Interviewer: The target is a DRBM domain-containing protein from Pleosporales, with this sequence: MATREPWTARLRDHCLARRLGEPSYQDVSDRRGGRTAWSTVAVVNGSRYAARFWYDGAYMEQAKEDAAEIALRNLTGYTDPTVEPPQRATTEPP

The starting minibinder is: QGYTIDEEDYSFVMSARLVKKDGREYTIFLYRDKYADDGDGGLGNYAVEIDDENDNPVLVLSPAEARAYRRASNPRDIIEEFVRLIEAQ

This is the structural model for those sequences.
């Protein structure tokens, strides 16, 4: 937790190791109900990976972390379900 | 009587957009009480609002009420728990 490398650093390391180029981050905003919410898209080798959540502007570092996590999970083909527990946040139809 | 989240007392933290399989959309907002005492481990400082696709609040929870629905204390895990609750409906 406190010693774990940030997702942005892990994504950068992955991209360097795989020669995908430096990740870049595009900030986006949405204004609804009189509030501005922020998010981030990580761009890796032309592929776009949007953060999952929207944040207050004071939390832009968390937005970048969110986008980097999504990007890295997608780039590593995040292991098939037989290796990971099946209880990720998913839709559970009746 | 409806609870109201006032910007003078709460600051926006984060939100999630959820599209259910039937296409209905909800937005979950997480707010932190600006003046809440964090000395109790920070467990009760977040209010939650859930809006439908037309931006109408369908659920608004004070920090005390939100505690009844959640086990987590950090904002990301809290909003994830509410996402799962909405998805289960």
């Amino acid at each position: 937790m406190a010693t774990r490398e940030p997702w942005t650093a892990r994504l950068r390391d992955h991209c360097l190791a795989r020669r995908l180029g430096e990740p870049s981050y595009q900030d986006v905003s949405d204004r609804r109900g009189g509030r501005t919410a922020w998010s981030t898209v990580a761009v890796v080798n032309g592929s776009r990976y949007a953060a999952r959540f929207w944040y207050d502007g004071a939390y832009m570092e968390q937005a970048k972390e969110d986008a980097a996590e999504i990007a890295l999970r997608n780039l590593t083909g995040y292991t098939d379900p037989t290796v990971e527990p099946p209880q990720r946040a998913t839709t559970e139809p009746p | 009587q409806g609870y109201t989240i006032d910007e003078e007392d709460y600051s926006f933290v984060m939100s999630a957009r959820l599209v259910k399989k039937d296409g209905r959309e909800y937005t979950i907002f997480l707010y932190r009480d600006k003046y809440a005492d964090d000395g109790d481990g920070g467990l009760g400082n977040y209010a939650v609002e859930i809006d439908d696709e037309n931006d109408n609040p369908v659920l608004v929870l004070s920090p005390a009420e939100a505690r009844a629905y959640r086990r987590a204390s950090n904002p990301r895990d809290i909003i994830e728990e509410f996402v799962r609750l909405i998805e289960a409906q």

Designer: The structures here are computed models, so every effect on binding is a prediction rather than a measurement.

Interviewer: What happens when the binder takes S15L and A16Y together?

Designer: Predicted binding is greatly reduced. Both sit in the binder's first strand, where S15 makes a backbone hydrogen bond with target W54 and A16 rests against target F53. The mutant has no reliable bound arrangement, so I can't assign the loss to either edit. The starting design remains the baseline.

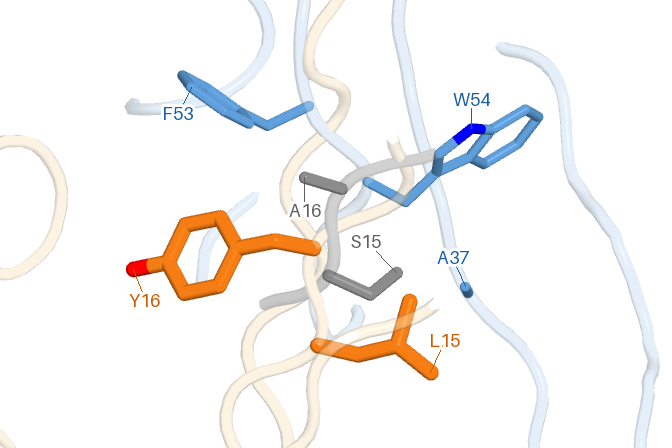
S15L and A16Y overlaid on the earlier pose near target A37, F53 and W54, with old side chains gray, new ones orange and target residues blue. The close-ups each come from a single predicted structure, whose polar contacts are dashed; the text goes by what most predictions agree on, which may be fewer bonds.

Interviewer: How about G2N, in the binder's opening loop?

Designer: It improves predicted binding and becomes the baseline. Neither residue keeps in touch with the target. The only new feature is that binder R76 lies near the similarly charged target R52, so the contacts don't explain the gain.

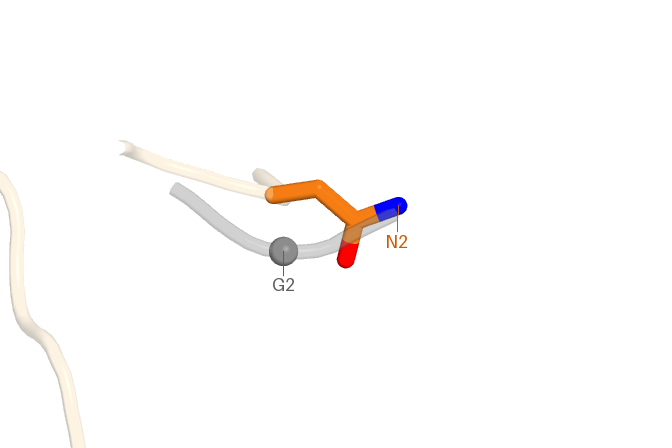
G2N, with the old binder overlaid on the new pose and no target residue near enough to draw.

Interviewer: What does R76N do in the binder's second helix?

Designer: Predicted binding is essentially unchanged. The arginine lies against target F53 and forms a salt bridge with target E69, but also sits near target R52. Asparagine exchanges all that for a hydrogen bond to target Y55. The gains and losses may balance, and R76 stays.

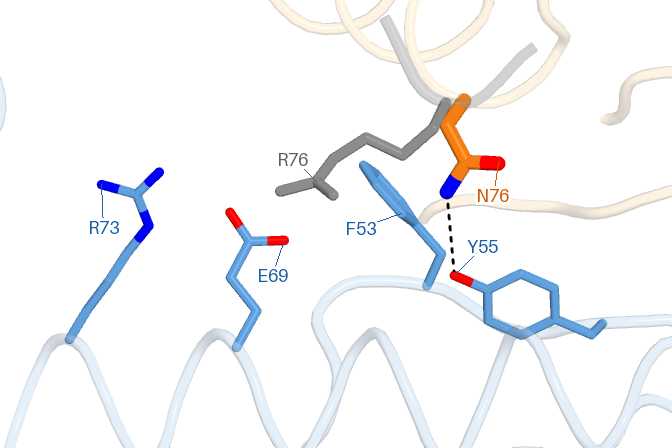
R76N beside target F53, Y55, E69 and R73.

Interviewer: And F12E, in the first strand?

Designer: That sharply reduces predicted binding. Binder F12 nestles among target R35, A37, Y55 and D56, and with glutamate the model finds no convincing placement. I infer that the site needs a broad nonpolar ring, and an acid may also be repelled by D56. We keep F12.

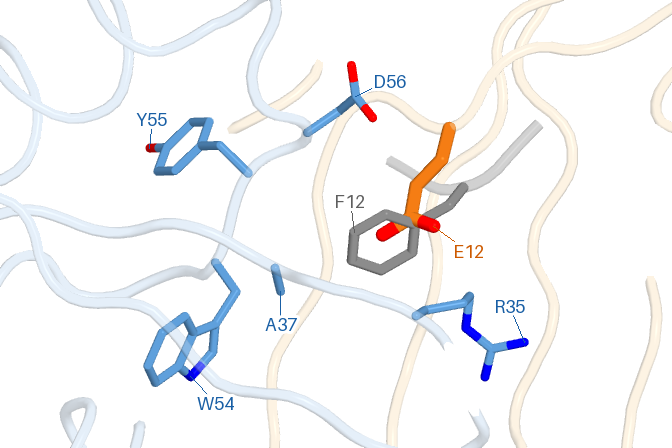
F12E among target R35, A37, W54, Y55 and D56.

Interviewer: Suppose F12N is paired with M14F?

Designer: Predicted binding is again far reduced, with no dependable pose, so neither is kept. Asparagine removes the ring at binder position 12, while phenylalanine stiffens and widens position 14, where methionine lies against target F53 and Y55. Either change could be responsible.

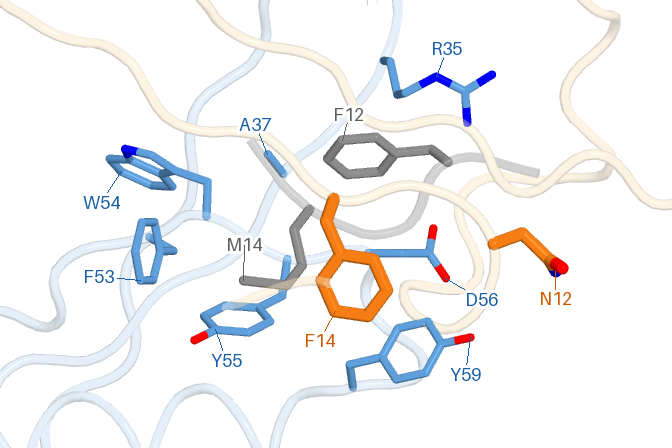
F12N and M14F overlaid on the earlier pose near target R35, A37, F53, Y55 and D56.

Interviewer: What about F12D with R32W, in the binder's second strand?

Designer: The pair brings a large reduction in predicted binding and is dropped. Binder R32 only grazes target Y59 in the baseline, and the mutant has no trustworthy pose to inspect. Given F12E, I suspect the acid replacing the ring, though the tryptophan may contribute.

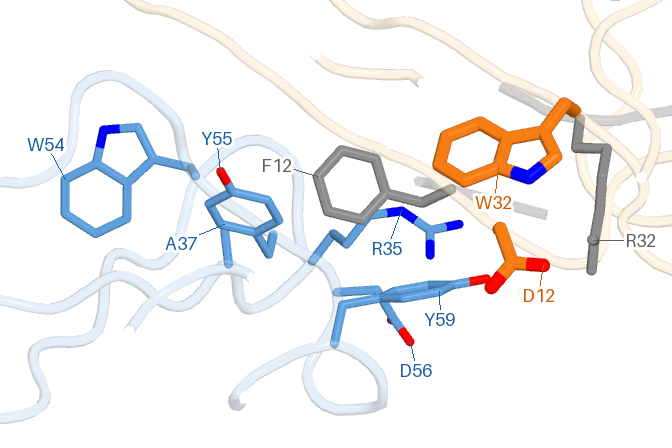
F12D and R32W overlaid on the earlier pose near target R35, A37, Y55, D56 and Y59.

Interviewer: How does the binder respond to A16Y with E80D?

Designer: Predicted binding is improved, and both enter the baseline. Alanine at binder position 16 reaches only target F53, whereas tyrosine also lies against target R52. In the second helix, the shorter D80 keeps the salt bridge to R52 but no longer touches F53. The ring may cover more surface while the smaller acid leaves it room, but their contributions aren't separated.

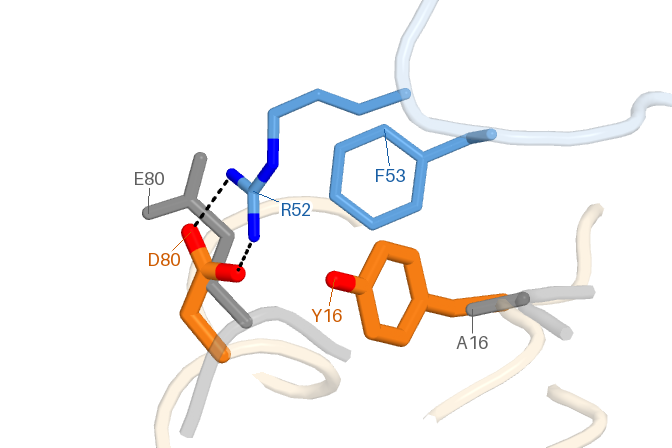
E80D and A16Y beside target R52 and F53.

Interviewer: What comes of M14Y plus R76L?

Designer: They reduce predicted binding, and the binder docks differently. Binder position 14 leaves target F53 and Y55, with the tyrosine hydrogen-bonding to target D30 and leaning on W54. Binder position 76 leaves target F53 and E69, its leucine landing on D30 and A37. These new contacts apparently don't make up for the original fit, so the baseline holds.

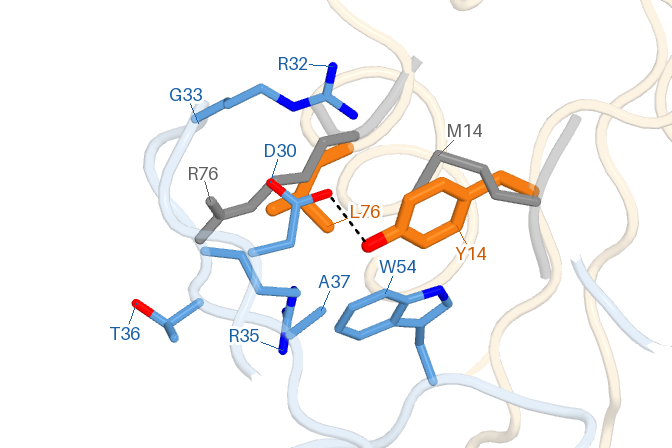
R76L and M14Y, with the old binder overlaid on the new pose, near target D30, R35, A37 and W54.

Interviewer: And M14W by itself?

Designer: Predicted binding is heavily reduced, and no credible complex emerges. This isolates binder position 14. Methionine is slim and flexible, which probably lets it fit against target F53 and Y55 where a rigid double ring cannot. M14 stays.

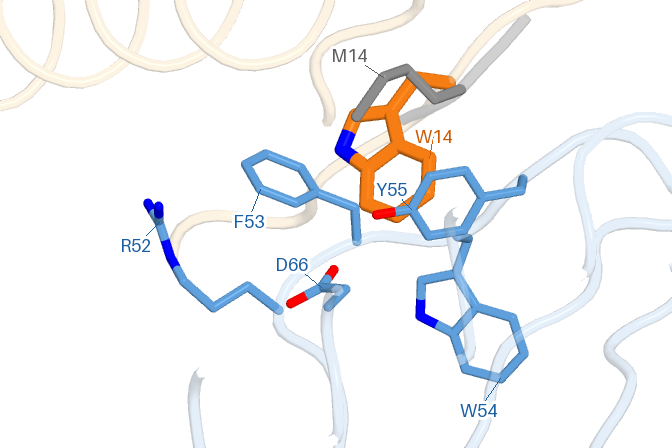
M14W overlaid on the earlier pose near target R52, F53, W54, Y55 and D66.

Interviewer: What is the effect of F29Q in the second strand?

Designer: It leaves predicted binding about the same. Binder F29 just brushes target R35, and glutamine makes a hydrogen bond to it. Such a bond competes with water, which may be why it offers no net advantage. The edit isn't adopted.

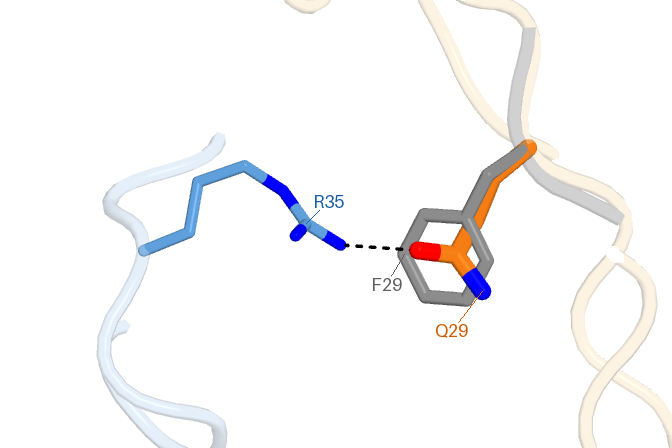
F29Q beside target R35, with the old binder overlaid on the new pose.

Interviewer: How do M14F and R76Q fare together?

Designer: Predicted binding is strongly reduced, with no settled pose, and both are discarded. Binder R76 loses the charge that pairs with target E69, but asparagine was tolerated there. The likelier cause is the ring at binder position 14, since each mutant with an aromatic residue facing target F53 and Y55 from there has lost ground.

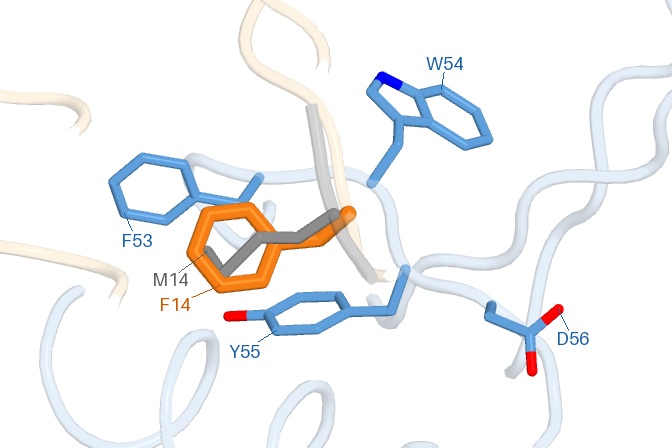
M14F overlaid on the earlier pose near target F53, W54, Y55 and D56.

Interviewer: What about R32K and R76T on the binder?

Designer: There is no real change in predicted binding, so the baseline stands. Neither arginine nor lysine at binder position 32 holds a lasting contact. T76 still touches target F53, giving up the salt bridge to E69 while escaping the positive charges of target R52 and R73. That salt bridge again looks dispensable.

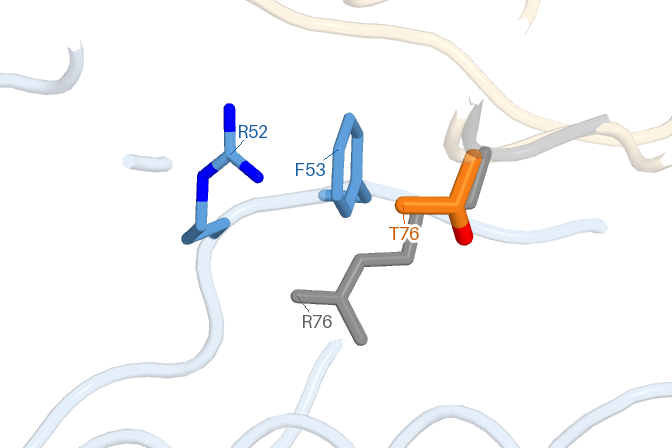
R76T near target R52 and F53, with the old binder overlaid on the new pose.

Interviewer: And I79K with D80E, both in the second helix?

Designer: These greatly reduce predicted binding, leave the pose uncertain and aren't kept. Lysine puts a charge where binder I79 makes nonpolar contact with target F53, which is plausibly costly. Glutamate at binder position 80 could pair with target R52 as aspartate does, but it may crowd Y16. The opening mutant also combined Y16 with E80, so I can't blame the lysine alone.

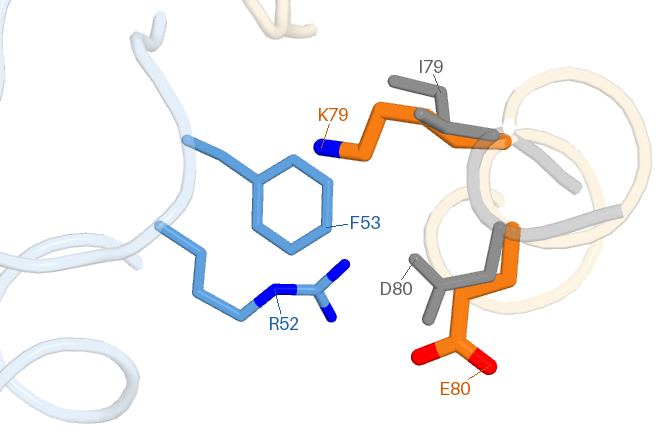
D80E and I79K overlaid on the earlier pose near target R52 and F53.

Interviewer: What happens with F12H and R17L in the first strand?

Designer: Predicted binding is much reduced, and the binder shifts. H12 still meets target Y55 and D56 but loses A37. L17 gives up the arginine's salt bridge to target D30 and only skims target R32 and R88. A smaller, more polar ring and a missing charge pair could both matter, so F12 and R17 remain.

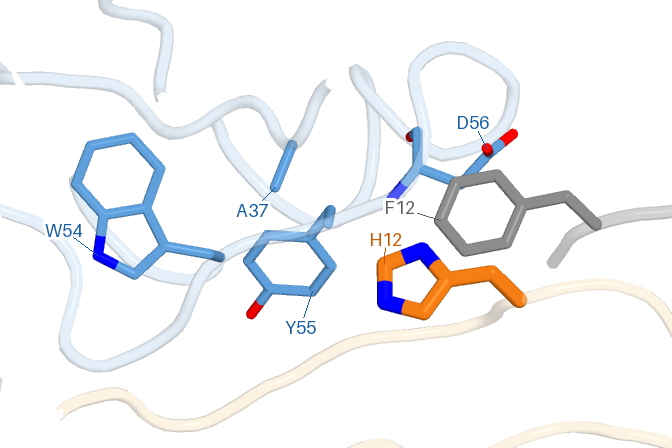
F12H near target A37, W54, Y55 and D56.

Interviewer: What do Y3F and S15L do?

Designer: Together they improve predicted binding and give a new baseline. Binder position 3, in the opening loop, has no persistent target contact either way. L15 keeps the backbone hydrogen bond to target W54 and adds side-chain packing against it, and binder R17 now touches W54 too. Leucine against tryptophan is a plausible source of the gain, though it isn't isolated. L15 and Y16 now coexist, so their earlier loss seems to depend on the surrounding sequence, perhaps E80.

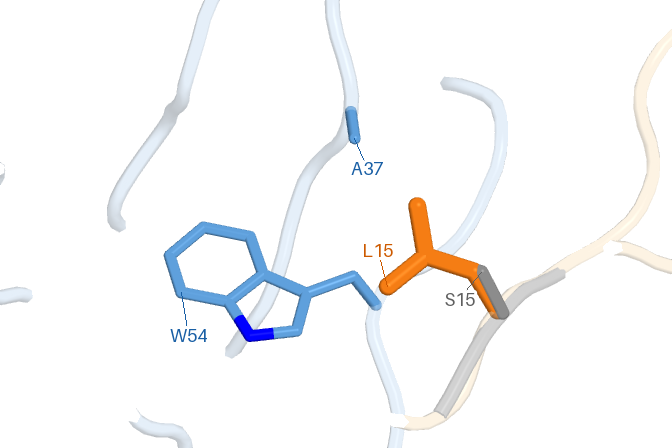
S15L near target A37 and W54, with the old binder overlaid on the new pose.

Interviewer: How about T4V in that same loop?

Designer: Predicted binding is effectively unchanged. Neither threonine nor the similarly shaped valine engages the target steadily. Binder R17 picks up packing against target R32 without evident benefit, and the edit isn't carried forward.

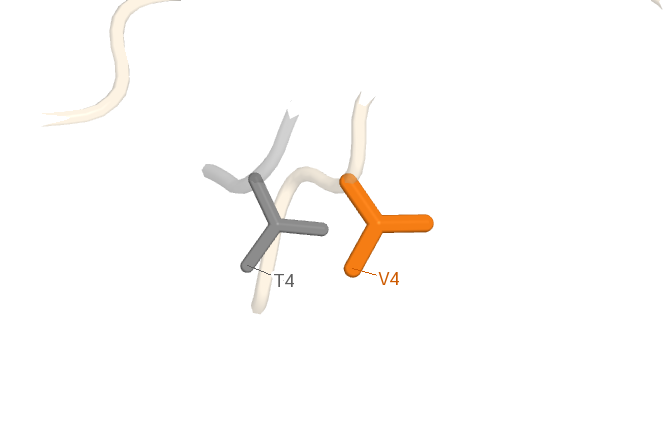
T4V, with no target residue near enough to draw.

Interviewer: And T4V combined with F29L?

Designer: Predicted binding is improved, and both are kept. V4 still has no stable contact. Binder F29 only grazes target R32 in the baseline, whereas L29 lies against target R35, whose long side chain offers a nonpolar surface. Binder R17 moves its packing from target W54 to R32, binder D55 also settles against that arginine, and binder E53 gains a backbone hydrogen bond to it. Since T4V alone makes no difference, F29L probably drives the gain.

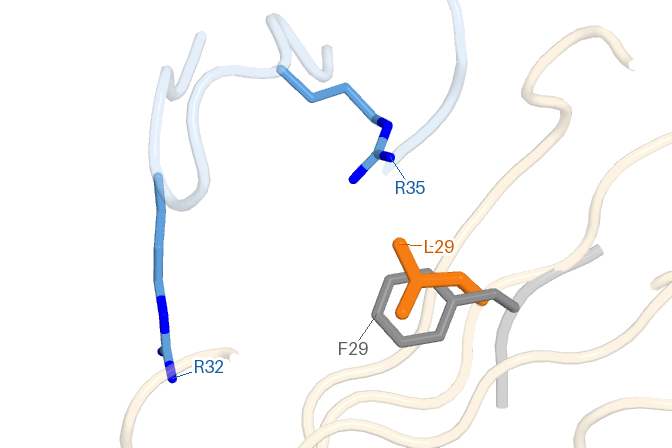
F29L beside target R32 and R35.

Interviewer: Which design comes out best overall?

Designer: That one, carrying G2N, Y3F, T4V, S15L, A16Y, F29L and E80D. Its predicted binding is greatly improved over the start, and its interface is modeled with confidence. Its sequence is: QNFVIDEEDYSFVMLYRLVKKDGREYTILLYRDKYADDGDGGLGNYAVEIDDENDNPVLVLSPAEARAYRRASNPRDIIDEFVRLIEAQ

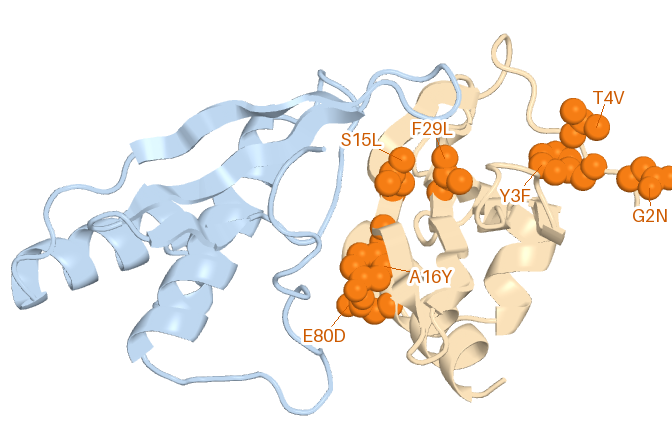
The final complex, with the target pale blue, the binder pale orange and side chains that differ from the start as orange spheres.

Interviewer: So what does this target want from a binder?

Designer: The predictions favor a strand held by backbone hydrogen bonds, from binder V13 to target D56 and from binder L15 to target W54. Along it, they favor phenylalanine at 12 against target R35, A37, Y55 and D56, flexible methionine at 14 against F53 and Y55, leucine at 15 on W54, and tyrosine at 16 over R52 and F53. The best design also keeps binder R17 paired with target D30.

From the helix, the favored combination is nonpolar I79 on target F53 and the short acid D80 beside target R52, while binder position 76 tolerates asparagine or threonine. On the target's loop, the models favor binder L29 against R35, with Y31 hydrogen-bonding to it, and binder E25 and D55 forming salt bridges with target R32.

The predictions argue most clearly against acidic or small polar residues at binder position 12 and aromatic rings at 14. With less certainty, because those edits came in pairs, they also discourage a charge at 79, losing the arginine at 17, and combining Y16 with the longer E80.